Nanobody replacements against a bacterial peroxiredoxin

The target is a bacterial peroxiredoxin: MMENNKKMLVFCGSDDPSKSFPPFMLGCGAQAMDMELTLFFTLSGLNIIRRGYAERIQLPGAPKTLPEFLQIAKENGARFIACSAAFPILGIKGDDFIEGVEYGGIAEFVSLAEEADVVLTFC

The starting nanobody, numbered sequentially along the chain, is: QVQLVESGGGLVQPGGRLRLSCAASGFTFSTYSMQWYRQSPGTERELVAAISSRGLYTDYGDSVKGRFTISRDNAKTTVYLEMNSLKPEDTATYYCSAVLRGRTYWGRGTQVTVSS

The predicted pose of the binder on its target:
């Protein structure tokens, strides 16, 4: 059946803790309010979804670890889209990511943003 | 209901070519990226190729780069894998997959055997 929930799109361009935790704090919050969440990862933000990397990204005082946030967002049906255009810049291979990551690029982001109700950017 | 059905596998000599197809149904195909994976007995599944929803972005495993080409036809809801210069180490079951909102769906696979 058709899902007509409002859509949140989050641009994740950095693995700095102050820029990598809020996407999930707000994104998981949006899911709790029945919004559909899509996270788009590019530049150093791709490190957030690399296997074994999120454990190294720490924000003292955060209510959850980043791996816990990733799991929650994923369990609630978030889309995780890796921008493949940034792979050569970072020396990343397409199989370096955690399970459940999709491939995309700028065209996918722009198309999703056109239909999104809320677009947030963290760079 | 999500369905992914691979076809085009078979027995081929080293240096040969094959073209795999994966017919998809039960979801909005043009919205999602598609992948090909492969698995040999006793090994973990490995990513062979990935293609973005619009077909503009692709990625390949190191061992197949330059020899395999992934493509898609959104009007036919089908993803393809063109395999050239096949080697015995390409022998595996090849699976089509898609990730829909955090959940990975798999086809039942098609066997590719490269043997002289």
């Amino acid at each position: 059946m058709m899902e007509n929930n409002k859509k949140m799109l989050v641009f994740c361009g950095s693995d700095d803790p102050s820029k990598s935790f809020p996407p999930f704090m707000l994104g998981c919050g949006a899911q709790a309010m029945d919004m559909e969440l899509t996270l788009f990862f590019t530049l150093s933000g791709l490190n957030i979804i690399r296997r074994g990397y999120a454990e190294r990204i720490q924000l003292p005082g955060a209510p959850k670890t980043l791996p816990e946030f990733l799991q929650i967002a994923k369990e609630n049906g978030a889309r995780f889209i890796a921008c493949s255009a940034a792979f050569p810049i970072l020396g990343i291979k397409g199989d370096d990511f955690i399970e459940g990551v999709e491939y995309g690029g700028i065209a996918e982001f722009v198309s999703l943003a056109e239909e999104a109700d809320v677009v947030l950017t963290f760079c | 209901q999500v369905q992914l059905v691979e076809s085009g596998g078979g027995l081929v000599q080293p240096g040969g070519r094959l073209r795999l197809s994966c017919a998809a149904s039960g979801f909005t195909f043009s919205t999602y990226s598609m992948q090909w994976y492969r698995q040999s007995p006793g090994t973990e599944r490995e990513l062979v190729a990935a293609i973005s929803s619009r077909g503009l972005y692709t990625d390949y495993g190191d061992s197949v780069k330059g020899r395999f080409t992934i493509s898609r036809d959104n009007a036919k809801t089908t993803v393809y894998l063109e395999m050239n210069s096949l080697k015995p180490e390409d022998t595996a079951t090849y699976y089509c997959s898609a990730v829909l909102r955090g959940r990975t769906y798999w086809g039942r696979g098609t066997q590719v055997t490269v043997s002289s």

All structures and binding effects here are computed predictions, not measurements.

Think of S53I as a large downgrade to predicted binding. In the starting design, which is the first template, CDR2 residue Ser53 hydrogen bonds to target Glu108 through both backbone and side chain. Isoleucine has no hydroxyl and adds branched bulk that may not fit, though the model finds no reliable pose to confirm this. Ser53 stays.

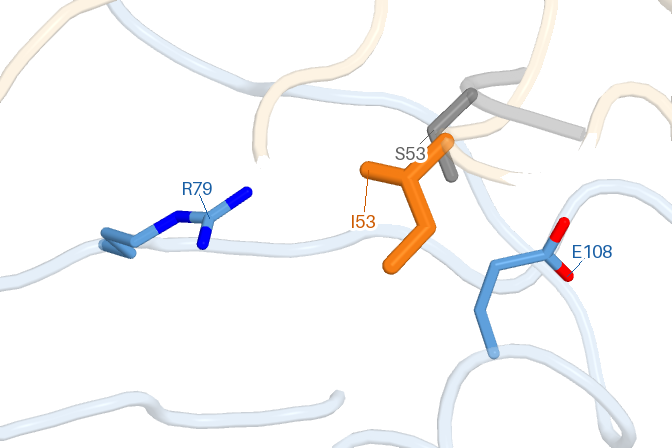
S53I beside target Arg79 and Glu108, with the old side chain gray, the new one orange and target residues blue. Dashes in these pictures mark polar contacts in a single prediction; the text follows the consensus of the predictions, so the two can differ.

When S33D+D59L is introduced into the template, predicted binding is greatly weakened. Binder Ser33, in CDR1, lies against target Tyr103 and bonds to its backbone, while binder Asp59 rests on target Phe87 and bonds to the Gly94 backbone. The design cannot be placed with confidence and is dropped. Either replacement could be responsible.

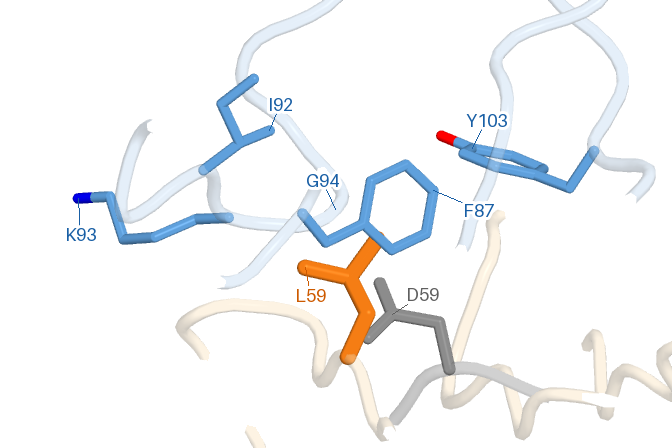
D59L near target Phe87, Lys93, Gly94 and Tyr103.

The S52V design is predicted to bind far more loosely than the template. Binder Ser52, in CDR2, donates a hydrogen bond to target Glu108. Valine is only a little larger but offers the carboxylate no donor, which may be why no dependable complex emerges. Serine is retained.

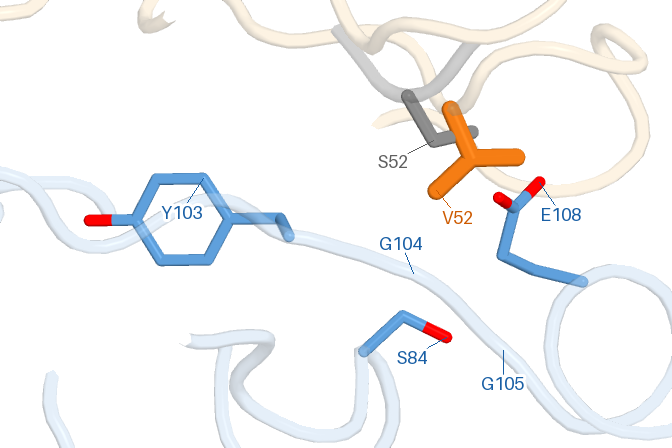
S52V near target Tyr103, Gly104 and Glu108.

The model says S52E+T104N severely weakens the interface. Both replacements alter hydrogen bond donors: binder Ser52 pairs with target Glu108, and binder Thr104, in CDR3, with target Glu99. The new pose is uncertain. Repulsion between the added glutamate and target Glu108 is plausible, but its effect cannot be separated from that of the asparagine. Neither is kept.

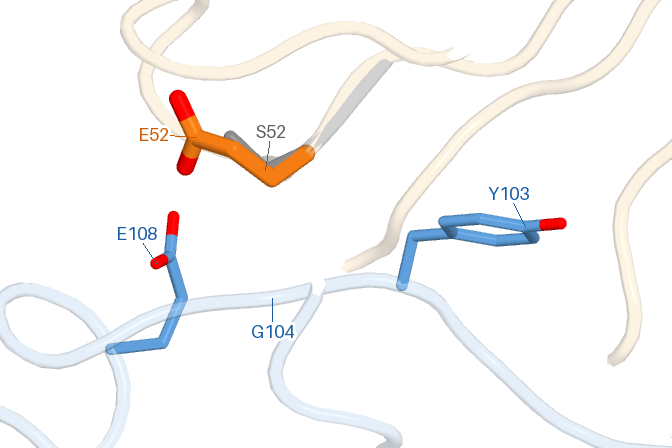
S52E laid onto the template's pose, with target Tyr103, Gly104 and Glu108.

After Y57F, predicted affinity is lower. Binder Tyr57 lies across target Gly104, Gly105 and Glu108 and hydrogen bonds to the backbone of Ile106 and Ala107. Phenylalanine touches only target Ser84 and Gly105, and binder Ser53 also loses its side-chain bond to Glu108. A bulky ring seems a poor bargain here without the hydroxyl that anchors it. The template is unchanged.

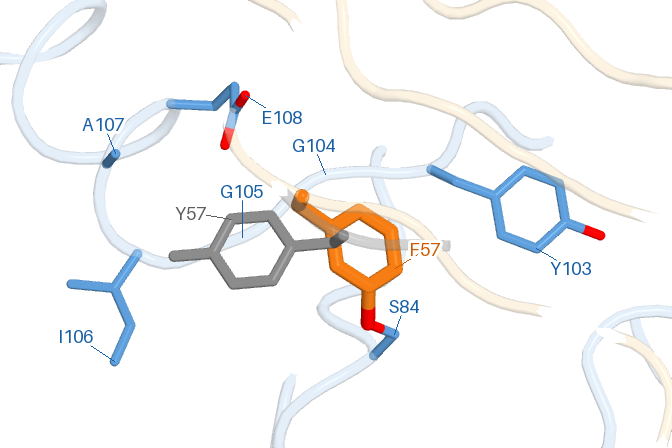
Y57F against target Ser84 and the stretch from Tyr103 to Glu108.

Think of R54I+Y57L as neutral for predicted binding. At binder position 54, isoleucine gives up arginine's hydrogen bond to target Ser111, keeps the backbone bond to Glu108, and leans on both Ala107 and Glu108. Binder Leu57 only grazes the target. Elsewhere, binder Tyr32 and Val99 gain contact with target Glu102 and Val101 respectively, while binder Asp59 leaves target Phe87. Gains and losses may cancel, and the pair is not adopted.

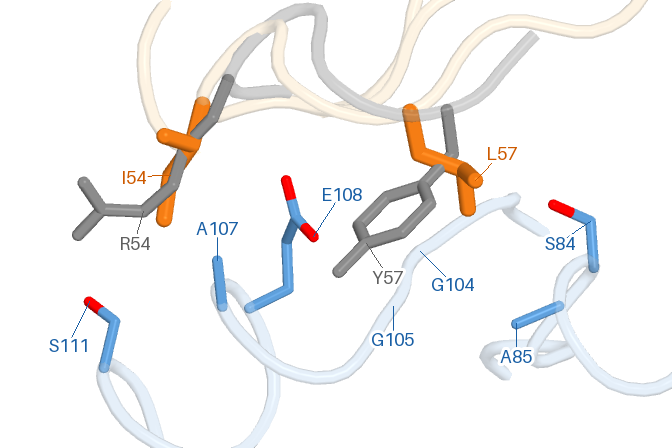
R54I+Y57L with target Ser84, Gly105, Ala107, Glu108 and Ser111.

The R101H design is predicted to bind more tightly than the template. Binder Arg101, in CDR3, forms a salt bridge with target Glu36 and sits against Gly77 and Arg79. Histidine loses the bridge, keeps the other two contacts and adds a hydrogen bond to the Gly77 backbone. A shorter, mostly uncharged side chain may be more comfortable beside the positive Arg79. Binder Tyr57 also gains packing against target Ala107, as does binder Val99 against target Val101. This design becomes the template.

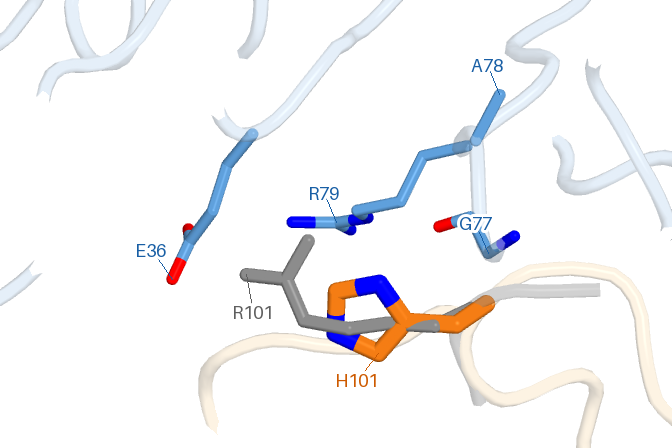
R101H among target Glu36, Gly77, Ala78 and Arg79.

When S53K is introduced into this template, modelled binding falls sharply. Lysine might seem a natural partner for target Glu108, to which binder Ser53 is bonded, yet no convincing pose results. Since isoleucine fares similarly, limited room is a reasonable inference. The replacement is discarded.

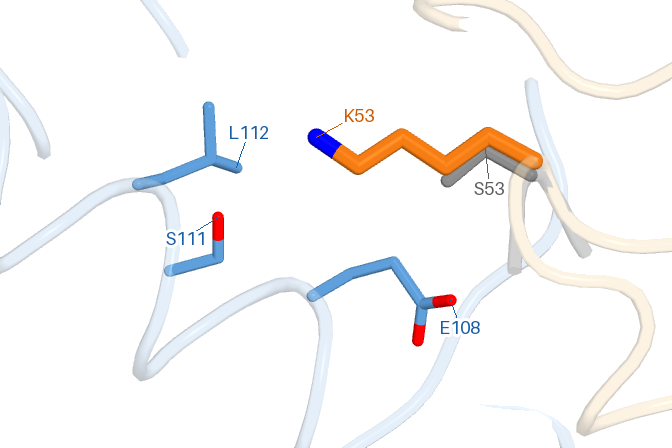
S53K near target Glu108, Ser111 and Leu112.

With Y57R, the binder is expected to be much looser than the template. Binder Tyr57 covers target Gly104, Gly105, Ala107 and Glu108 and bonds to the backbone there. A long, charged arginine may be poorly suited to a patch made largely of backbone, but its placement is too uncertain to say. It is not carried forward.

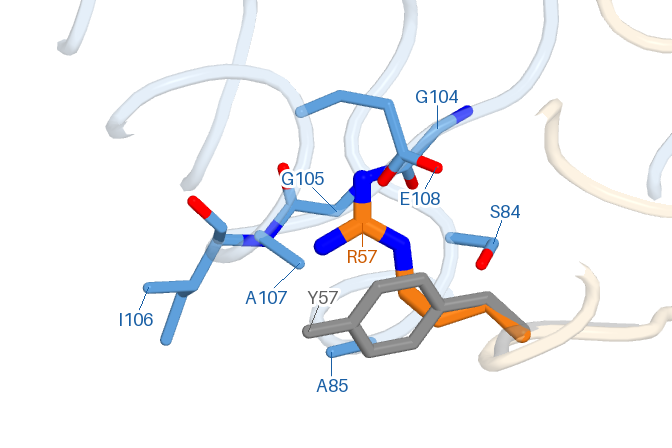
Y57R laid onto the template's pose, with target Ser84, Ala85 and Gly104 through Glu108.

The model predicts that Y32F leaves the interface about as strong as before. Binder Tyr32, in CDR1, rests against target Arg79, and phenylalanine does the same, suggesting that the hydroxyl contributes little. Binder Val99 loses touch with target Val101 at no evident cost. The template keeps tyrosine.

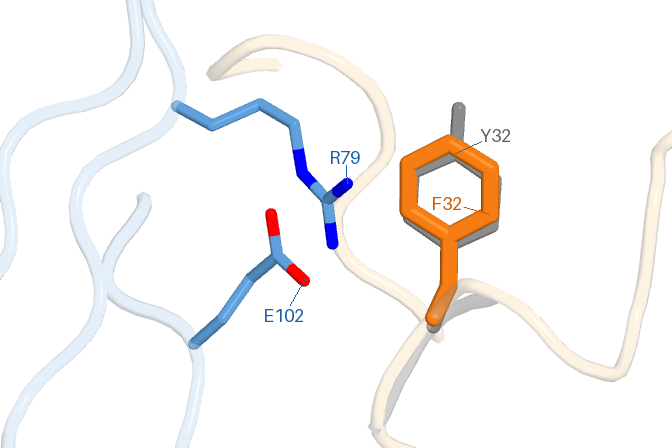
Y32F beside target Arg79 and Glu102.

After S33I+L56F, computed affinity is far lower. Binder Ser33 fits against target Tyr103 and bonds to its backbone, whereas binder Leu56 merely brushes target Ala107. Losing the small hydrogen bonding residue looks the likelier cause, although a double replacement with no trustworthy pose cannot settle that. Both are set aside.

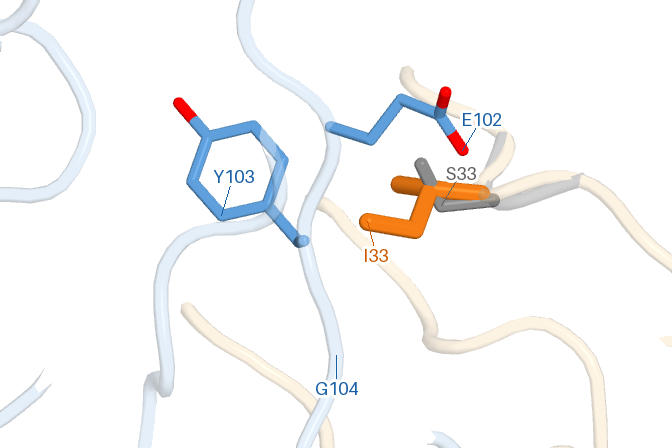
S33I laid onto the template's pose, with target Glu102, Tyr103 and Gly104.

Think of Y57A as an upgrade to predicted binding. Alanine gives up tyrosine's hydrogen bonds and only skims target Ser84, Gly104 and Gly105. The gains appear around it: the backbone of binder Thr58 bonds to target Ser84, binder Ser52 presses against target Glu108, and framework Leu47 reaches target Tyr103. Removing the ring may let CDR2 settle closer, whereas phenylalanine, leucine and arginine retain bulk without tyrosine's hydroxyl. The template now carries R101H+Y57A.

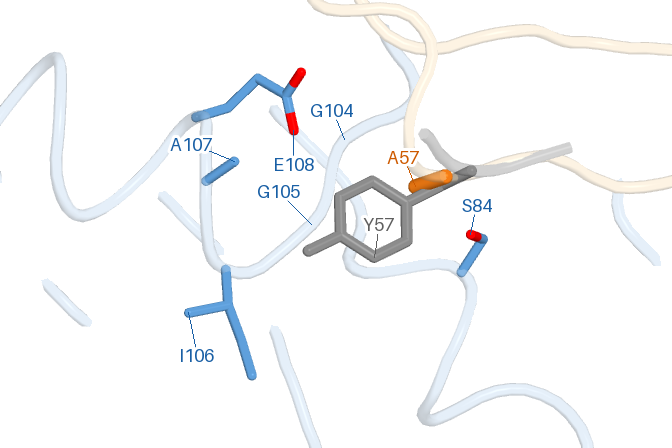
Y57A with target Ser84 and Gly104 through Glu108.

When Y32S+R54G is introduced into the template, binding is expected to be much weaker. Binder Ser32 makes no lasting contact where the ring met target Arg79. Binder Gly54 keeps the backbone bond to target Glu108 but loses arginine's packing against Ala107 and Glu108. The damage spreads, as binder Leu47 leaves target Tyr103, and binder Thr58 and His101 lose their bonds to target Ser84 and Gly77. Either original side chain may help brace the pose, and the template keeps Tyr32 and Arg54.

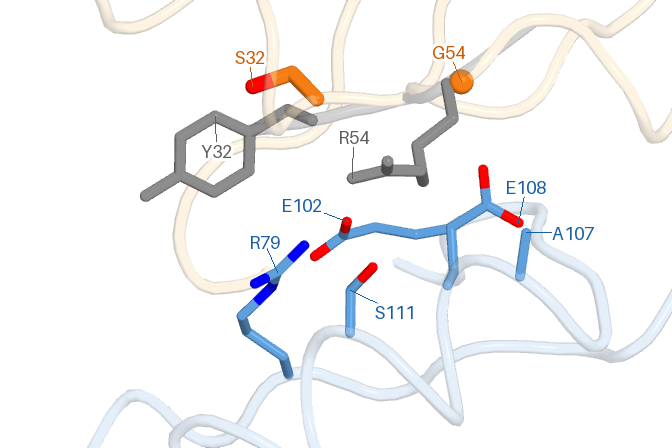
Y32S+R54G with target Arg79, Glu102, Ala107 and Glu108.

The R54L+D59Y design is predicted to be a tighter binder than the template. Binder Leu54 preserves arginine's contacts with target Ala107 and Glu108, so a positive charge appears unnecessary. Binder Tyr59 keeps aspartate's contact with target Phe87 and its bond to the Gly94 backbone, and adds packing against Lys93 and Gly94. Binder Ser33 gains a backbone bond to target Glu102, while binder Ser53 loses both bonds to target Glu108. The broader reach of tyrosine may explain the gain, but neither replacement is tested alone. Both enter the template.

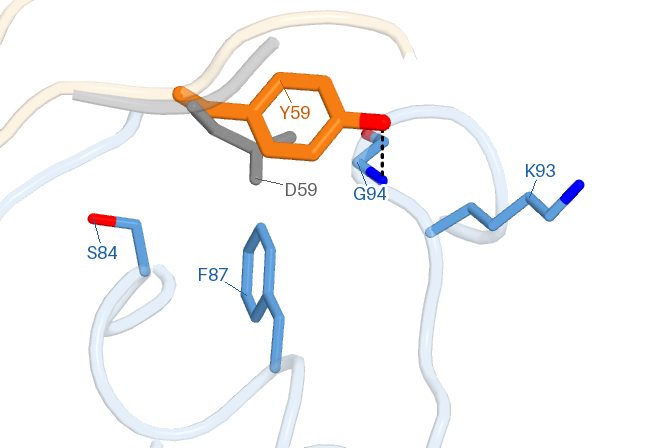
D59Y with target Ser84, Phe87, Lys93 and Gly94.

The model says A57T+H101E weakens the interface. Binder Thr57 adds contact with target Gly105, but its neighbor Thr58 loses the backbone bond to target Ser84. Binder Glu101 still touches target Gly77, yet loses histidine's hydrogen bond there and its packing against Glu36 and Arg79. Extra bulk at 57 and a negative charge near target Glu36 could each contribute. The template stands.

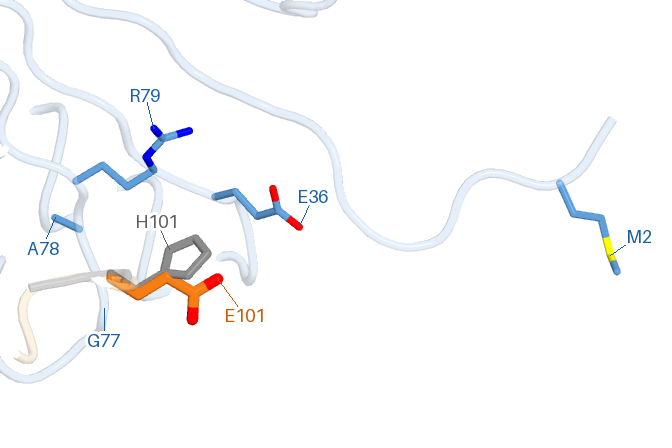
H101E near target Glu36, Gly77 and Arg79.

After S33K, expected affinity is much lower. In the template, binder Ser33 bonds to both target Glu102 and the Tyr103 backbone. Lysine is probably too long for such a close approach to this strand, and the model settles on no clear binding mode. Ser33 remains.

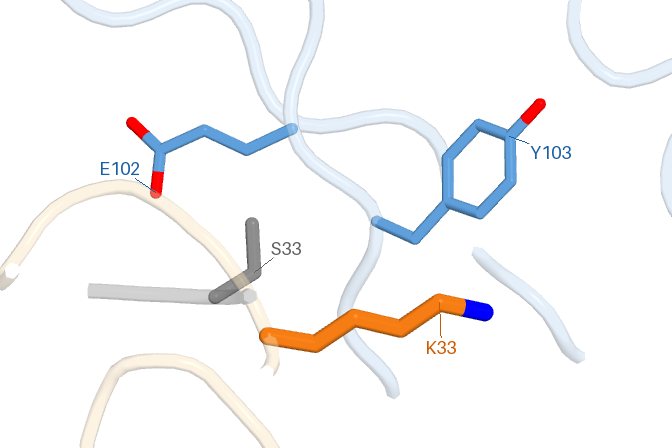
S33K beside target Glu102 and Tyr103.

Think of L56F as a neutral replacement for modelled binding. In CDR2, phenylalanine makes fuller contact with target Ala107 than leucine does, but this brings no evident benefit and it is not adopted. Although the template has since changed, the result points to S33I as the harmful half of S33I+L56F.

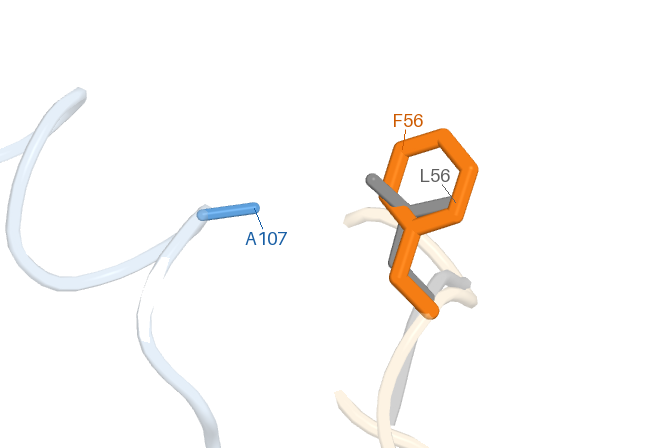
L56F beside target Ala107.

When S52K is introduced into the template, predicted binding drops steeply. Binder Ser52 is tucked against target Gly104 and Glu108 and hydrogen bonds to the latter. Lysine yields no credible pose despite its complementary charge. Taken with the valine and glutamate designs, this suggests a site that needs both small size and a hydroxyl. Serine is kept.

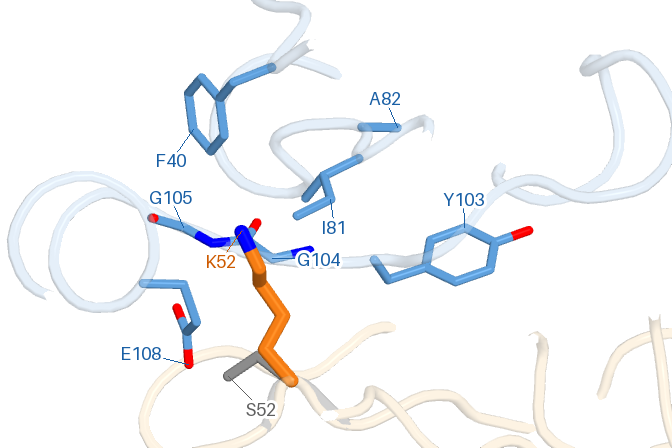
S52K laid onto the template's pose, with target Tyr103, Gly104, Gly105 and Glu108.

The best design overall carries R54L+Y57A+D59Y+R101H, has a confidently modelled interface, and is predicted to bind far better than the start: QVQLVESGGGLVQPGGRLRLSCAASGFTFSTYSMQWYRQSPGTERELVAAISSLGLATYYGDSVKGRFTISRDNAKTTVYLEMNSLKPEDTATYYCSAVLHGRTYWGRGTQVTVSS

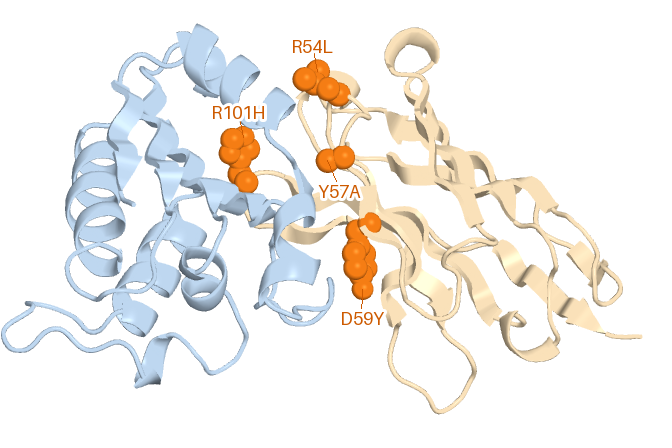
The final complex, with the target pale blue, the binder pale orange and the side chains of R54L+Y57A+D59Y+R101H as orange spheres.

The predictions favor a binder that sits close to the target stretch from Glu102 to Glu108. Binder Ser33 and Ser52 supply small hydrogen bonding side chains there, and Ser53 is also best left alone, even once its bonds are gone. Alanine is preferred at binder position 57, where it accompanies a backbone bond from Thr58 to target Ser84. Position 54 appears to want a side chain that can lie on target Ala107 and Glu108, charged or not, while 56 accepts leucine or phenylalanine.

Around this center, the favored binder has an aromatic ring at 32 against target Arg79, tyrosine at 59 against target Phe87, Lys93 and Gly94, and histidine at 101 bonded to target Gly77. It also retains the salt bridge from Asp62 to target Lys93 and the hydrogen bond from Thr104 to target Glu99. The predictions argue against bulky, branched or charged replacements for the three serines, against phenylalanine or arginine at 57, and against trimming 32 and 54 together or pairing threonine at 57 with glutamate at 101.